Minibinder against an AraC-family regulator from Caballeronia insecticola: design history

This page follows a 90-residue minibinder against a transcriptional regulator of the AraC family, a family of DNA-binding proteins that control gene expression. The modelled target sequence may be one domain of the whole protein.

Target sequence: MASFTTFTQRPSINDMRLSIFALDGVFDTGLTALLDTFATANELAALQGFDAAPVEVNLVGVRRRVRTALGFSAMVEPLSAVRQPDWVVVPARHAN
Starting design: ELEKLLKNLNKQEKLIIAAIIAAAALVAKISGGHHHHHTLISKKELKKWLKKYMNEDTKDIQIYKIQVGGGFSFYLVPLSPKYRKKAKKQ

In silico complex, binder last:
Amino acid sequence: MASFTTFTQRPSINDMRLSIFALDGVFDTGLTALLDTFATANELAALQGFDAAPVEVNLVGVRRRVRTALGFSAMVEPLSAVRQPDWVVVPARHAN
Amino acid sequence: ELEKLLKNLNKQEKLIIAAIIAAAALVAKISGGHHHHHTLISKKELKKWLKKYMNEDTKDIQIYKIQVGGGFSFYLVPLSPKYRKKAKKQ
Repeated sequence: MASFTTFTQRPSINDMRLSIFALDGVFDTGLTALLDTFATANELAALQGFDAAPVEVNLVGVRRRVRTALGFSAMVEPLSAVRQPDWVVVPARHAN
Repeated sequence: ELEKLLKNLNKQEKLIIAAIIAAAALVAKISGGHHHHHTLISKKELKKWLKKYMNEDTKDIQIYKIQVGGGFSFYLVPLSPKYRKKAKKQ
């Protein structure tokens, strides 16, 4: 697994980047389930010594804040500030 | 179409997708499936946001809609070069 990542600063050898794109009205349970799932998976991988790099999860949005369906406000990264993600996940938002 | 994506994934990527699907299944189970109304933004609007704010050429972006049970859906958008052709003019 020797790679030039340490010299070229290529991301991805040590972590995979996942951005969760939350729009206003995002379904709270869906958002938190995604966040908790990856936090738990990373913890379990570290505890079991898996060779897989942790998944870096960033919560991103159009502006610096998002209001959830239940009315919580969360600070998020603006999409323009996010470094290249490997994956974007877009959860559903509340309908009506 | 998700199966086509999965065939091209390495072990870590498959685990990531499995984790996302497991999260969606938990949400569907908790919400009872029939009592939640979720909407996704249109794929057109999502491509607009990705192009405008991430400076991505949206012509080669693949957007997978994933729905688990009757109540929770999300988009999965693979952006790594493996799943996209490089911009031909860049």

Structures and binding outcomes alike are computed: each verdict is a prediction drawn from a modelled interface, and nothing was measured.

The site on the target is mostly greasy. A strand, W87 to P91, runs through it, flanked by a helical patch (T29, G30, A33, L34, F38), by M16, F21 and V55, and by a more polar rim at Q84, D86 and R93. In the starting design, binder helix 2 lay over the helical patch and the target's W87, helix 3 covered the target's F21, and binder strand 2 paired with the target's strand through backbone hydrogen bonds. Each step below was compared with the reference, the best design so far.

Step 1. The mutations were H37N, F72S, Y75A and V77G. Binding-wise, this variant was predicted to be severely impaired, so the starting design stayed the reference. There, F72, in a loop, packed on the target's F27, G30 and P91; Y75 and V77, in strand 2, paired with and packed on the target's V90 and V88; and H37 made a backbone hydrogen bond with the target's A95. The variant could not be placed reliably, so its contacts cannot be read. Three of the changes removed greasy bulk from a greasy surface, a likely reason for the fall, though the four were not separated.

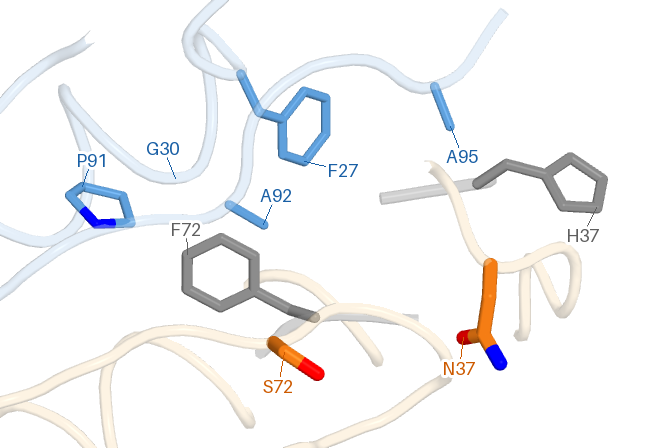
F72S and H37N, with the variant laid onto the earlier design's pose: old side chains gray, new ones orange, and target residues F27, G30, P91, A92 and A95 blue. Dashes in these pictures mark polar contacts in a single prediction; the description keeps to bonds found in a majority of the models.

Step 2. The mutation was F74Y, in strand 2. Under F74Y, the interface with the target was predicted to become stronger, and Y74 was carried into the reference. F74 had packed on the target's V89. Y74 kept that contact, also packed on the target's G30, L34, V90 and P91, and its side chain hydrogen-bonded to the backbone of G30. The added hydroxyl probably helped by giving an aromatic ring a polar partner as well.

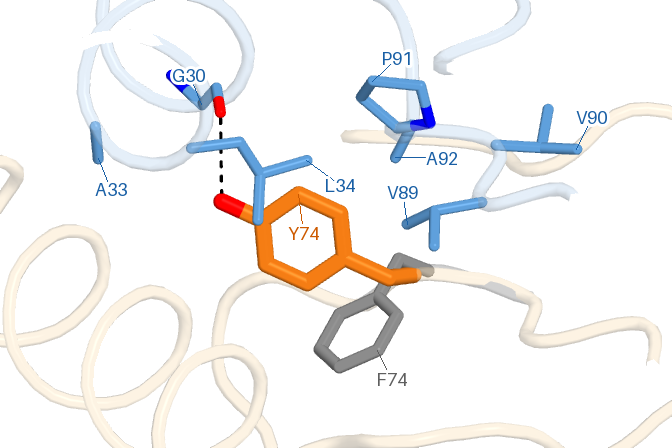
F74Y beside target residues G30, A33, L34, V89, V90, P91 and A92.

Step 3. The mutation was I17W, in helix 2. In the I17W variant, recognition of the target was predicted to be poorer, and the reference kept I17. Both side chains packed on the target's W87, so the main contact survived. Nearby, V27 lost the target's G30, I30 lost T29 and Y74 lost V90. The much larger tryptophan may have fitted less well among its neighbours.

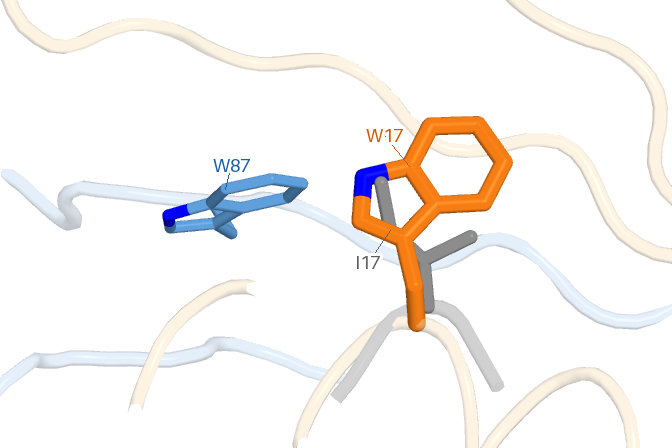
I17W beside target residue W87.

Step 4. The mutation was E56K, in a loop. For binding to the target, E56K was predicted to be roughly neutral, and the reference kept E56. The glutamate had hydrogen-bonded to the target's Q84; the lysine held no steady contact. That bond at the rim probably contributed little.

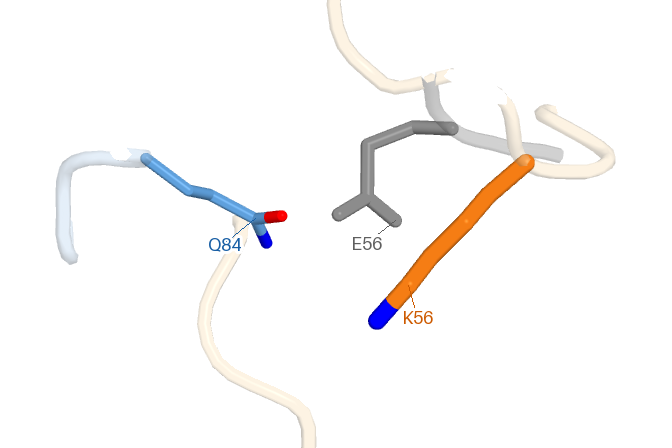
E56K beside target residue Q84.

Step 5. The mutations were L9I, L40E, F72V and Y75F. Binding-wise, this variant was predicted to be impaired, and none was kept. L9 lost its packing on the target's W87, and L40 lost its packing on A92. At position 72, valine touched only the target's F27, where phenylalanine had also covered G30, P91 and A92. F75 kept both the pairing and the packing of Y75 on the target's V90. Lost greasy contact is the likely cause, but the changes came together.

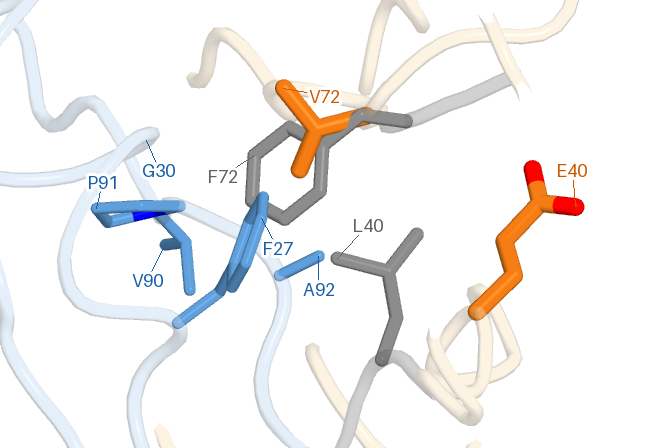
F72V and L40E beside target residues F27, G30, V90, P91 and A92.

Step 6. The mutation was S31I, near the end of helix 2. Under S31I, the interface with the target was predicted to become neither clearly stronger nor weaker, and the reference kept S31. The serine had only grazed the target's F27, while the isoleucine packed on it. V27 lost the target's G30 and T39 lost A95, which may have offset the gain.

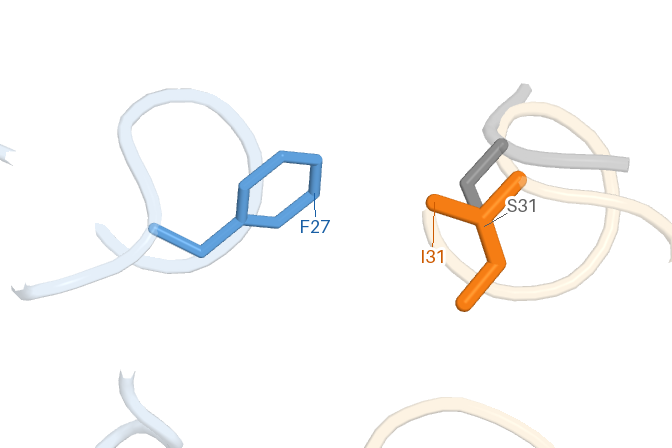
S31I beside target residue F27.

Step 7. The mutation was S80R, in the loop after strand 2. In the S80R variant, recognition of the target was predicted to be about intact, and the reference kept S80. The serine had shared a backbone hydrogen bond with the target's D86. The arginine lost it but packed on Q84 and D86 and hydrogen-bonded through its side chain to the backbone of P85. One set of polar contacts seems to have replaced another.

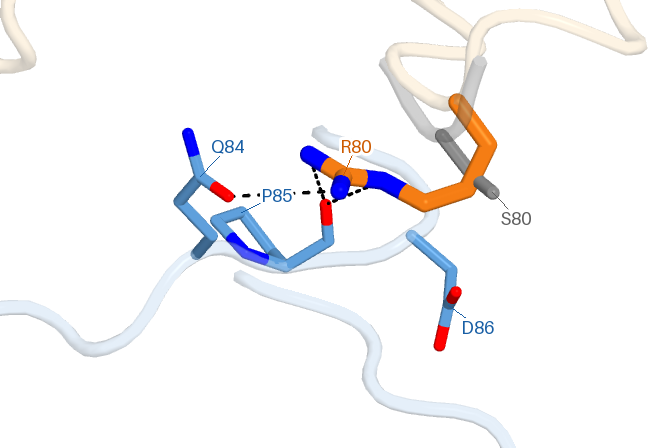
S80R beside target residues Q84, P85 and D86.

Step 8. The mutations were A19L, A23M, E56K and Y75F. For binding to the target, the combination was predicted to be strongly detrimental, and the reference was unchanged. In helix 2, L19 packed on the target's T37 instead of F38, while M23 kept A33 and added L34 and T37. V27 lost the target's F27 and G30, and I30 lost T29. K56 packed on Q84, and F75 kept its contacts with V90. The two larger helix side chains may have crowded the fit, though no variant isolated them.

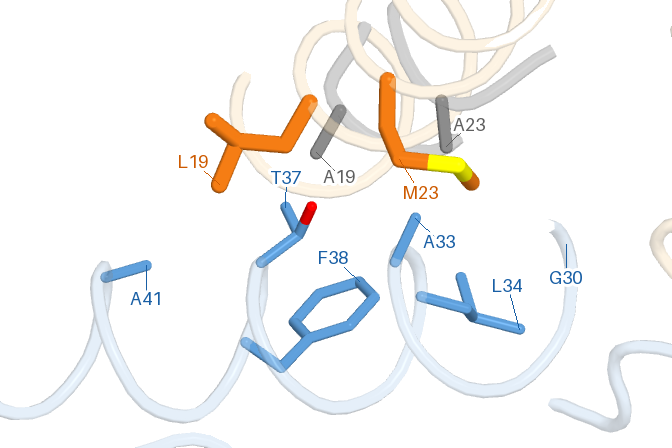
A23M and A19L beside target residues G30, A33, L34, T37, F38 and A41.

Step 9. The mutation was V27L, in helix 2. Binding-wise, the V27L variant was predicted to be impaired, and the reference kept V27. The valine had packed on the target's F27, T29 and G30; the leucine kept T29 and G30 but lost F27. Y74 also lost the target's V90. The extra length probably suited this spot less well.

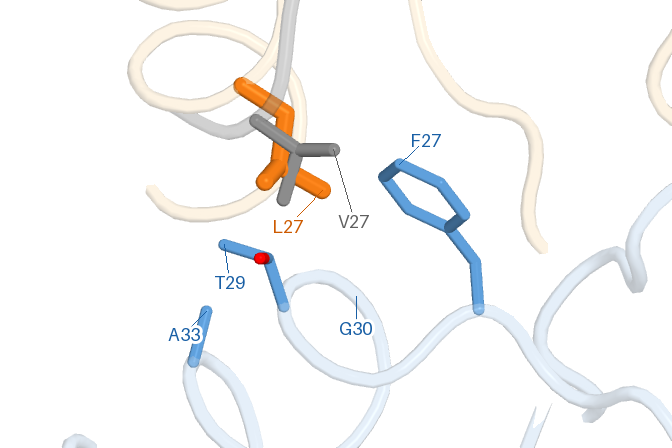
V27L beside target residues F27, T29, G30 and A33.

Step 10. The mutations were L46G, F72Y, V77M and L79F. Under this set, the interface with the target was predicted to become weaker, and none was kept. L46, in helix 3, had packed on the target's F21 and V90; glycine held neither. Y72 kept all of F72's contacts and added a side-chain hydrogen bond to the backbone of the target's A92. M77 and F79 kept the contacts of V77 and L79. The lost leucine is a plausible cause, but the test was not separate.

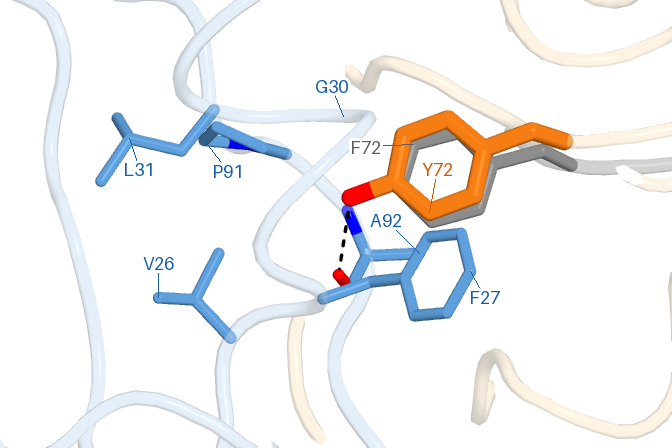
F72Y beside target residues V26, F27, G30, L31, P91 and A92.

Step 11. The mutations were E13D, I16L, H38M and M54Y. In this variant, recognition of the target was predicted to be better, and all four joined the reference. In helix 2, D13 kept its packing on the target's W87, added M16 and hydrogen-bonded to W87; L16 kept M16, F38 and W87 but lost V55. In loops, M38 extended its packing from the target's F27 to A92, R93 and H94, and Y54 added Q84 to L79 and P85. H37 lost its backbone bond with A95. Wider contact probably helped, but the share of each mutation is unknown.

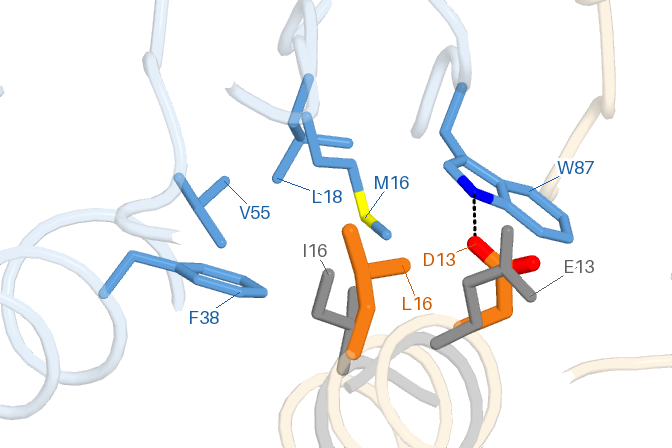
I16L and E13D beside target residues M16, L18, F38, V55 and W87.

Step 12. The mutation was T39E, in a loop. For binding to the target, T39E was predicted to be about neutral, and the reference kept T39. Both residues shared a backbone hydrogen bond with the target's R93, and the glutamate also packed on A95. A bond made by the backbone probably depends little on the side chain.

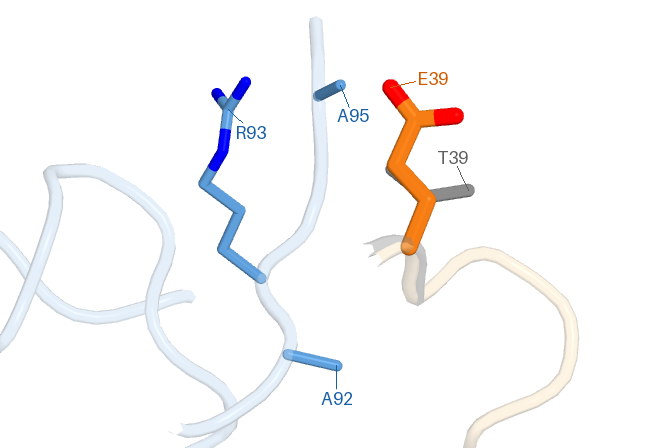
T39E beside target residues A92, R93 and A95.

Step 13. The mutations were L50R, E56N, F72E and Y83E. Binding-wise, this variant was predicted to be severely impaired, and the reference was unchanged. F72 had covered the target's F27, G30, P91 and A92, and Y83 had packed on D86 and W87 and hydrogen-bonded to W87. No reliable placement emerged, so the new contacts are unknown. Charge put against greasy surface is a likely problem, but the four were not tested apart.

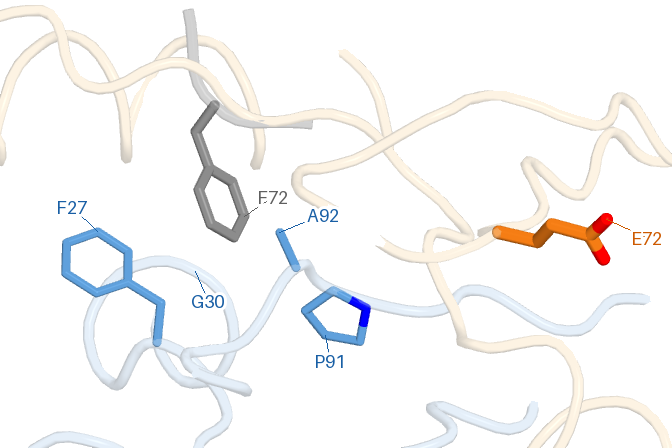
F72E, laid onto the earlier design's pose, beside target residues F27, G30, P91 and A92.

Step 14. The mutations were D13M, H37W, Y54T and F72H. Under this set, the interface with the target was predicted to become much weaker, and none was kept. M13 lost the target's M16 and the hydrogen bond to W87, T54 only grazed Q84, and H72 lost P91. W37 gained packing on H94. The smaller, more polar side chains at 54 and 72 may have cost greasy contact; the shares cannot be divided.

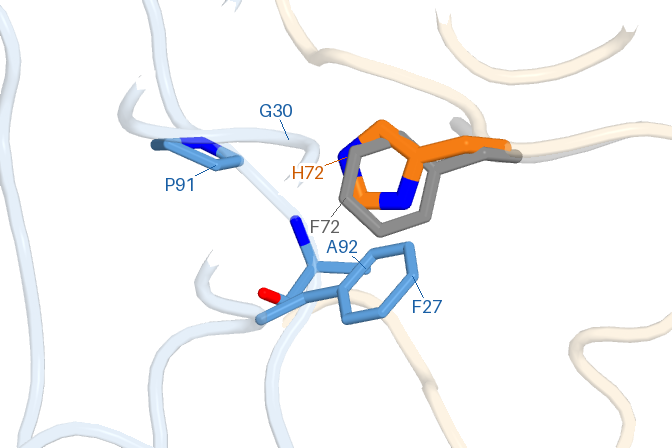
F72H beside target residues F27, G30, P91 and A92.

Step 15. The mutation was W49Y, in helix 3. In the W49Y variant, recognition of the target was predicted to be about intact, and the reference kept W49. Both rings packed on the target's F21, V62 and L79, so a smaller aromatic seems to have sufficed.

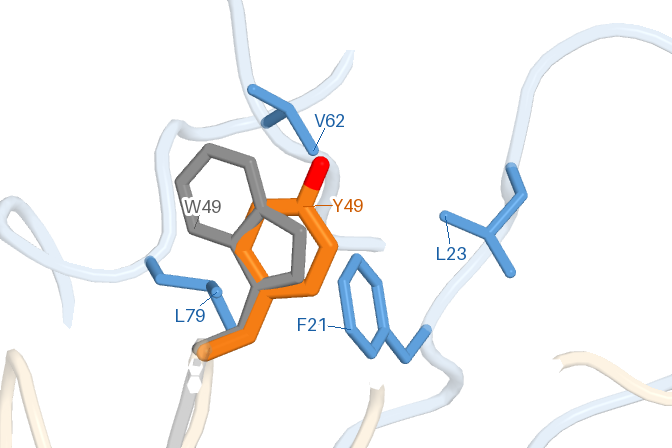
W49Y beside target residues F21, L23, V62 and L79.

Step 16. The mutation was A19G, in helix 2. For binding to the target, A19G was predicted to be about neutral, and the reference kept A19. The alanine had packed on the target's F38; the glycine only grazed T37 and F38. So small a side chain probably had little contact to lose.

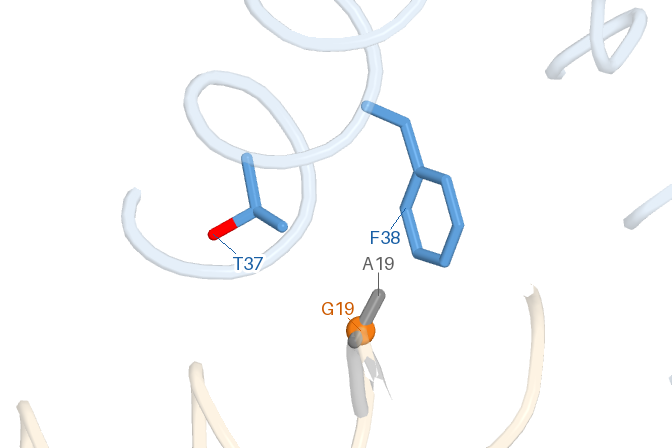
A19G beside target residues T37 and F38.

Step 17. The mutation was E56L. Binding-wise, the E56L variant was predicted to be about unchanged, and the reference kept E56. The hydrogen bond to the target's Q84 went, leaving a light touch, which again suggests that this bond matters little.

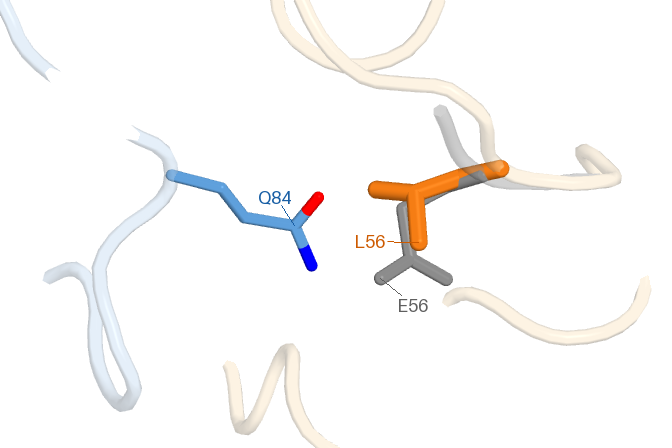
E56L beside target residue Q84.

Step 18. The mutations were L16Y, L40R, Y53I and P78M. Under this set, the interface with the target was predicted to become much weaker, and none was kept. Y16 gained V55 and a side-chain hydrogen bond to the backbone of A53 but lost the target's W87. R40 lost its packing on A92, while I53 and M78 kept the contacts of Y53 and P78. D13 also lost its packing on W87. The contacts do not single out a cause.

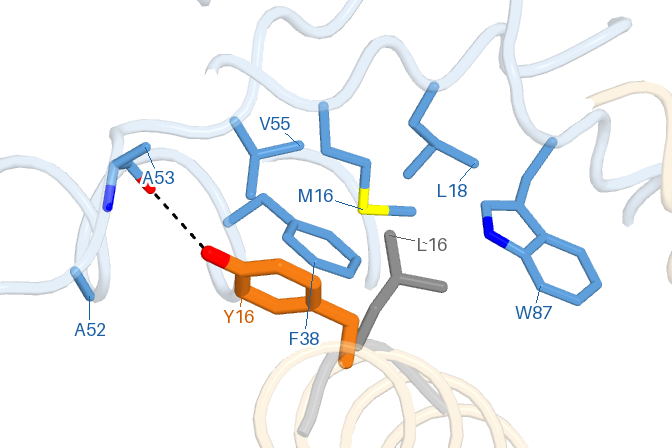
L16Y beside target residues M16, L18, F38, A52, A53, V55 and W87.

Step 19. The mutation was S31M. In the S31M variant, recognition of the target was predicted to be about intact, and the reference kept S31. Both side chains packed on the target's F27, so the longer one probably added little.

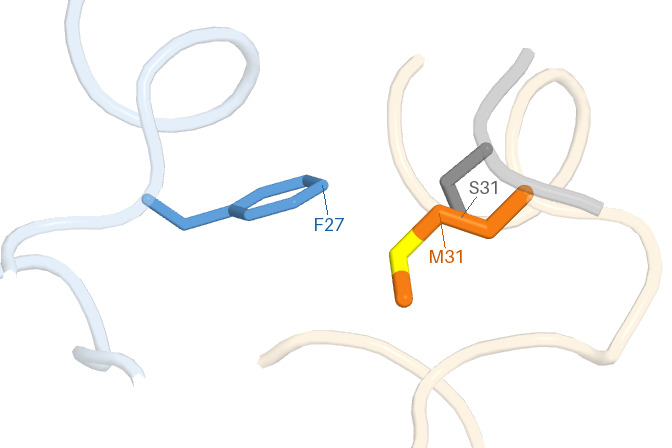
S31M beside target residue F27.

The best design overall was therefore the step 11 variant, which carries E13D, I16L, H38M, M54Y and F74Y. It was predicted to bind far better than the starting design.

Final design: ELEKLLKNLNKQDKLLIAAIIAAAALVAKISGGHHHHMTLISKKELKKWLKKYYNEDTKDIQIYKIQVGGGFSYYLVPLSPKYRKKAKKQ

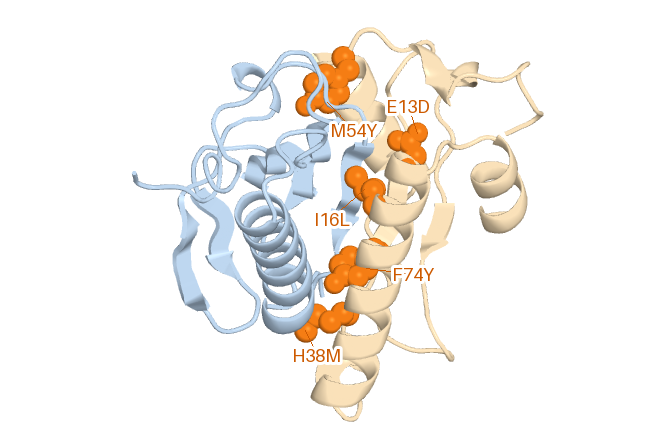
The whole final complex, target pale blue and binder pale orange, with the side chains that differ from the start as orange spheres.

What this target wants from a binder

The predictions favor a greasy, well-fitted surface with a few polar contacts. The clearest single lesson is at position 74, where a tyrosine covers the target's strand and reaches the backbone of G30. Around the target's W87 and M16, they favor aspartate at 13 and leucine at 16, together with methionine at 38 and tyrosine at 54, though these four were only tested as a group.

In helix 2, isoleucine at 17 and valine at 27 were each favored over a larger side chain. Positions 19 and 23 are best kept small, with less certainty, since their enlargement was tested only in company. Position 72 appears to want phenylalanine: every set that replaced it scored worse, yet it was never changed alone, and tyrosine there kept all the contacts. Leucines at 40 and 46 look worth keeping, with the same doubt. The backbone pairing of strand 2 with the target's V88 and V90 was kept throughout the better designs.

Positions 31, 39, 56 and 80 tolerated the single changes tried, and 49 accepted another aromatic, so they leave room for other needs. What the predictions advise against is bulk where helix 2 is already snug, and, more tentatively, charged or small polar side chains facing the greasy centre.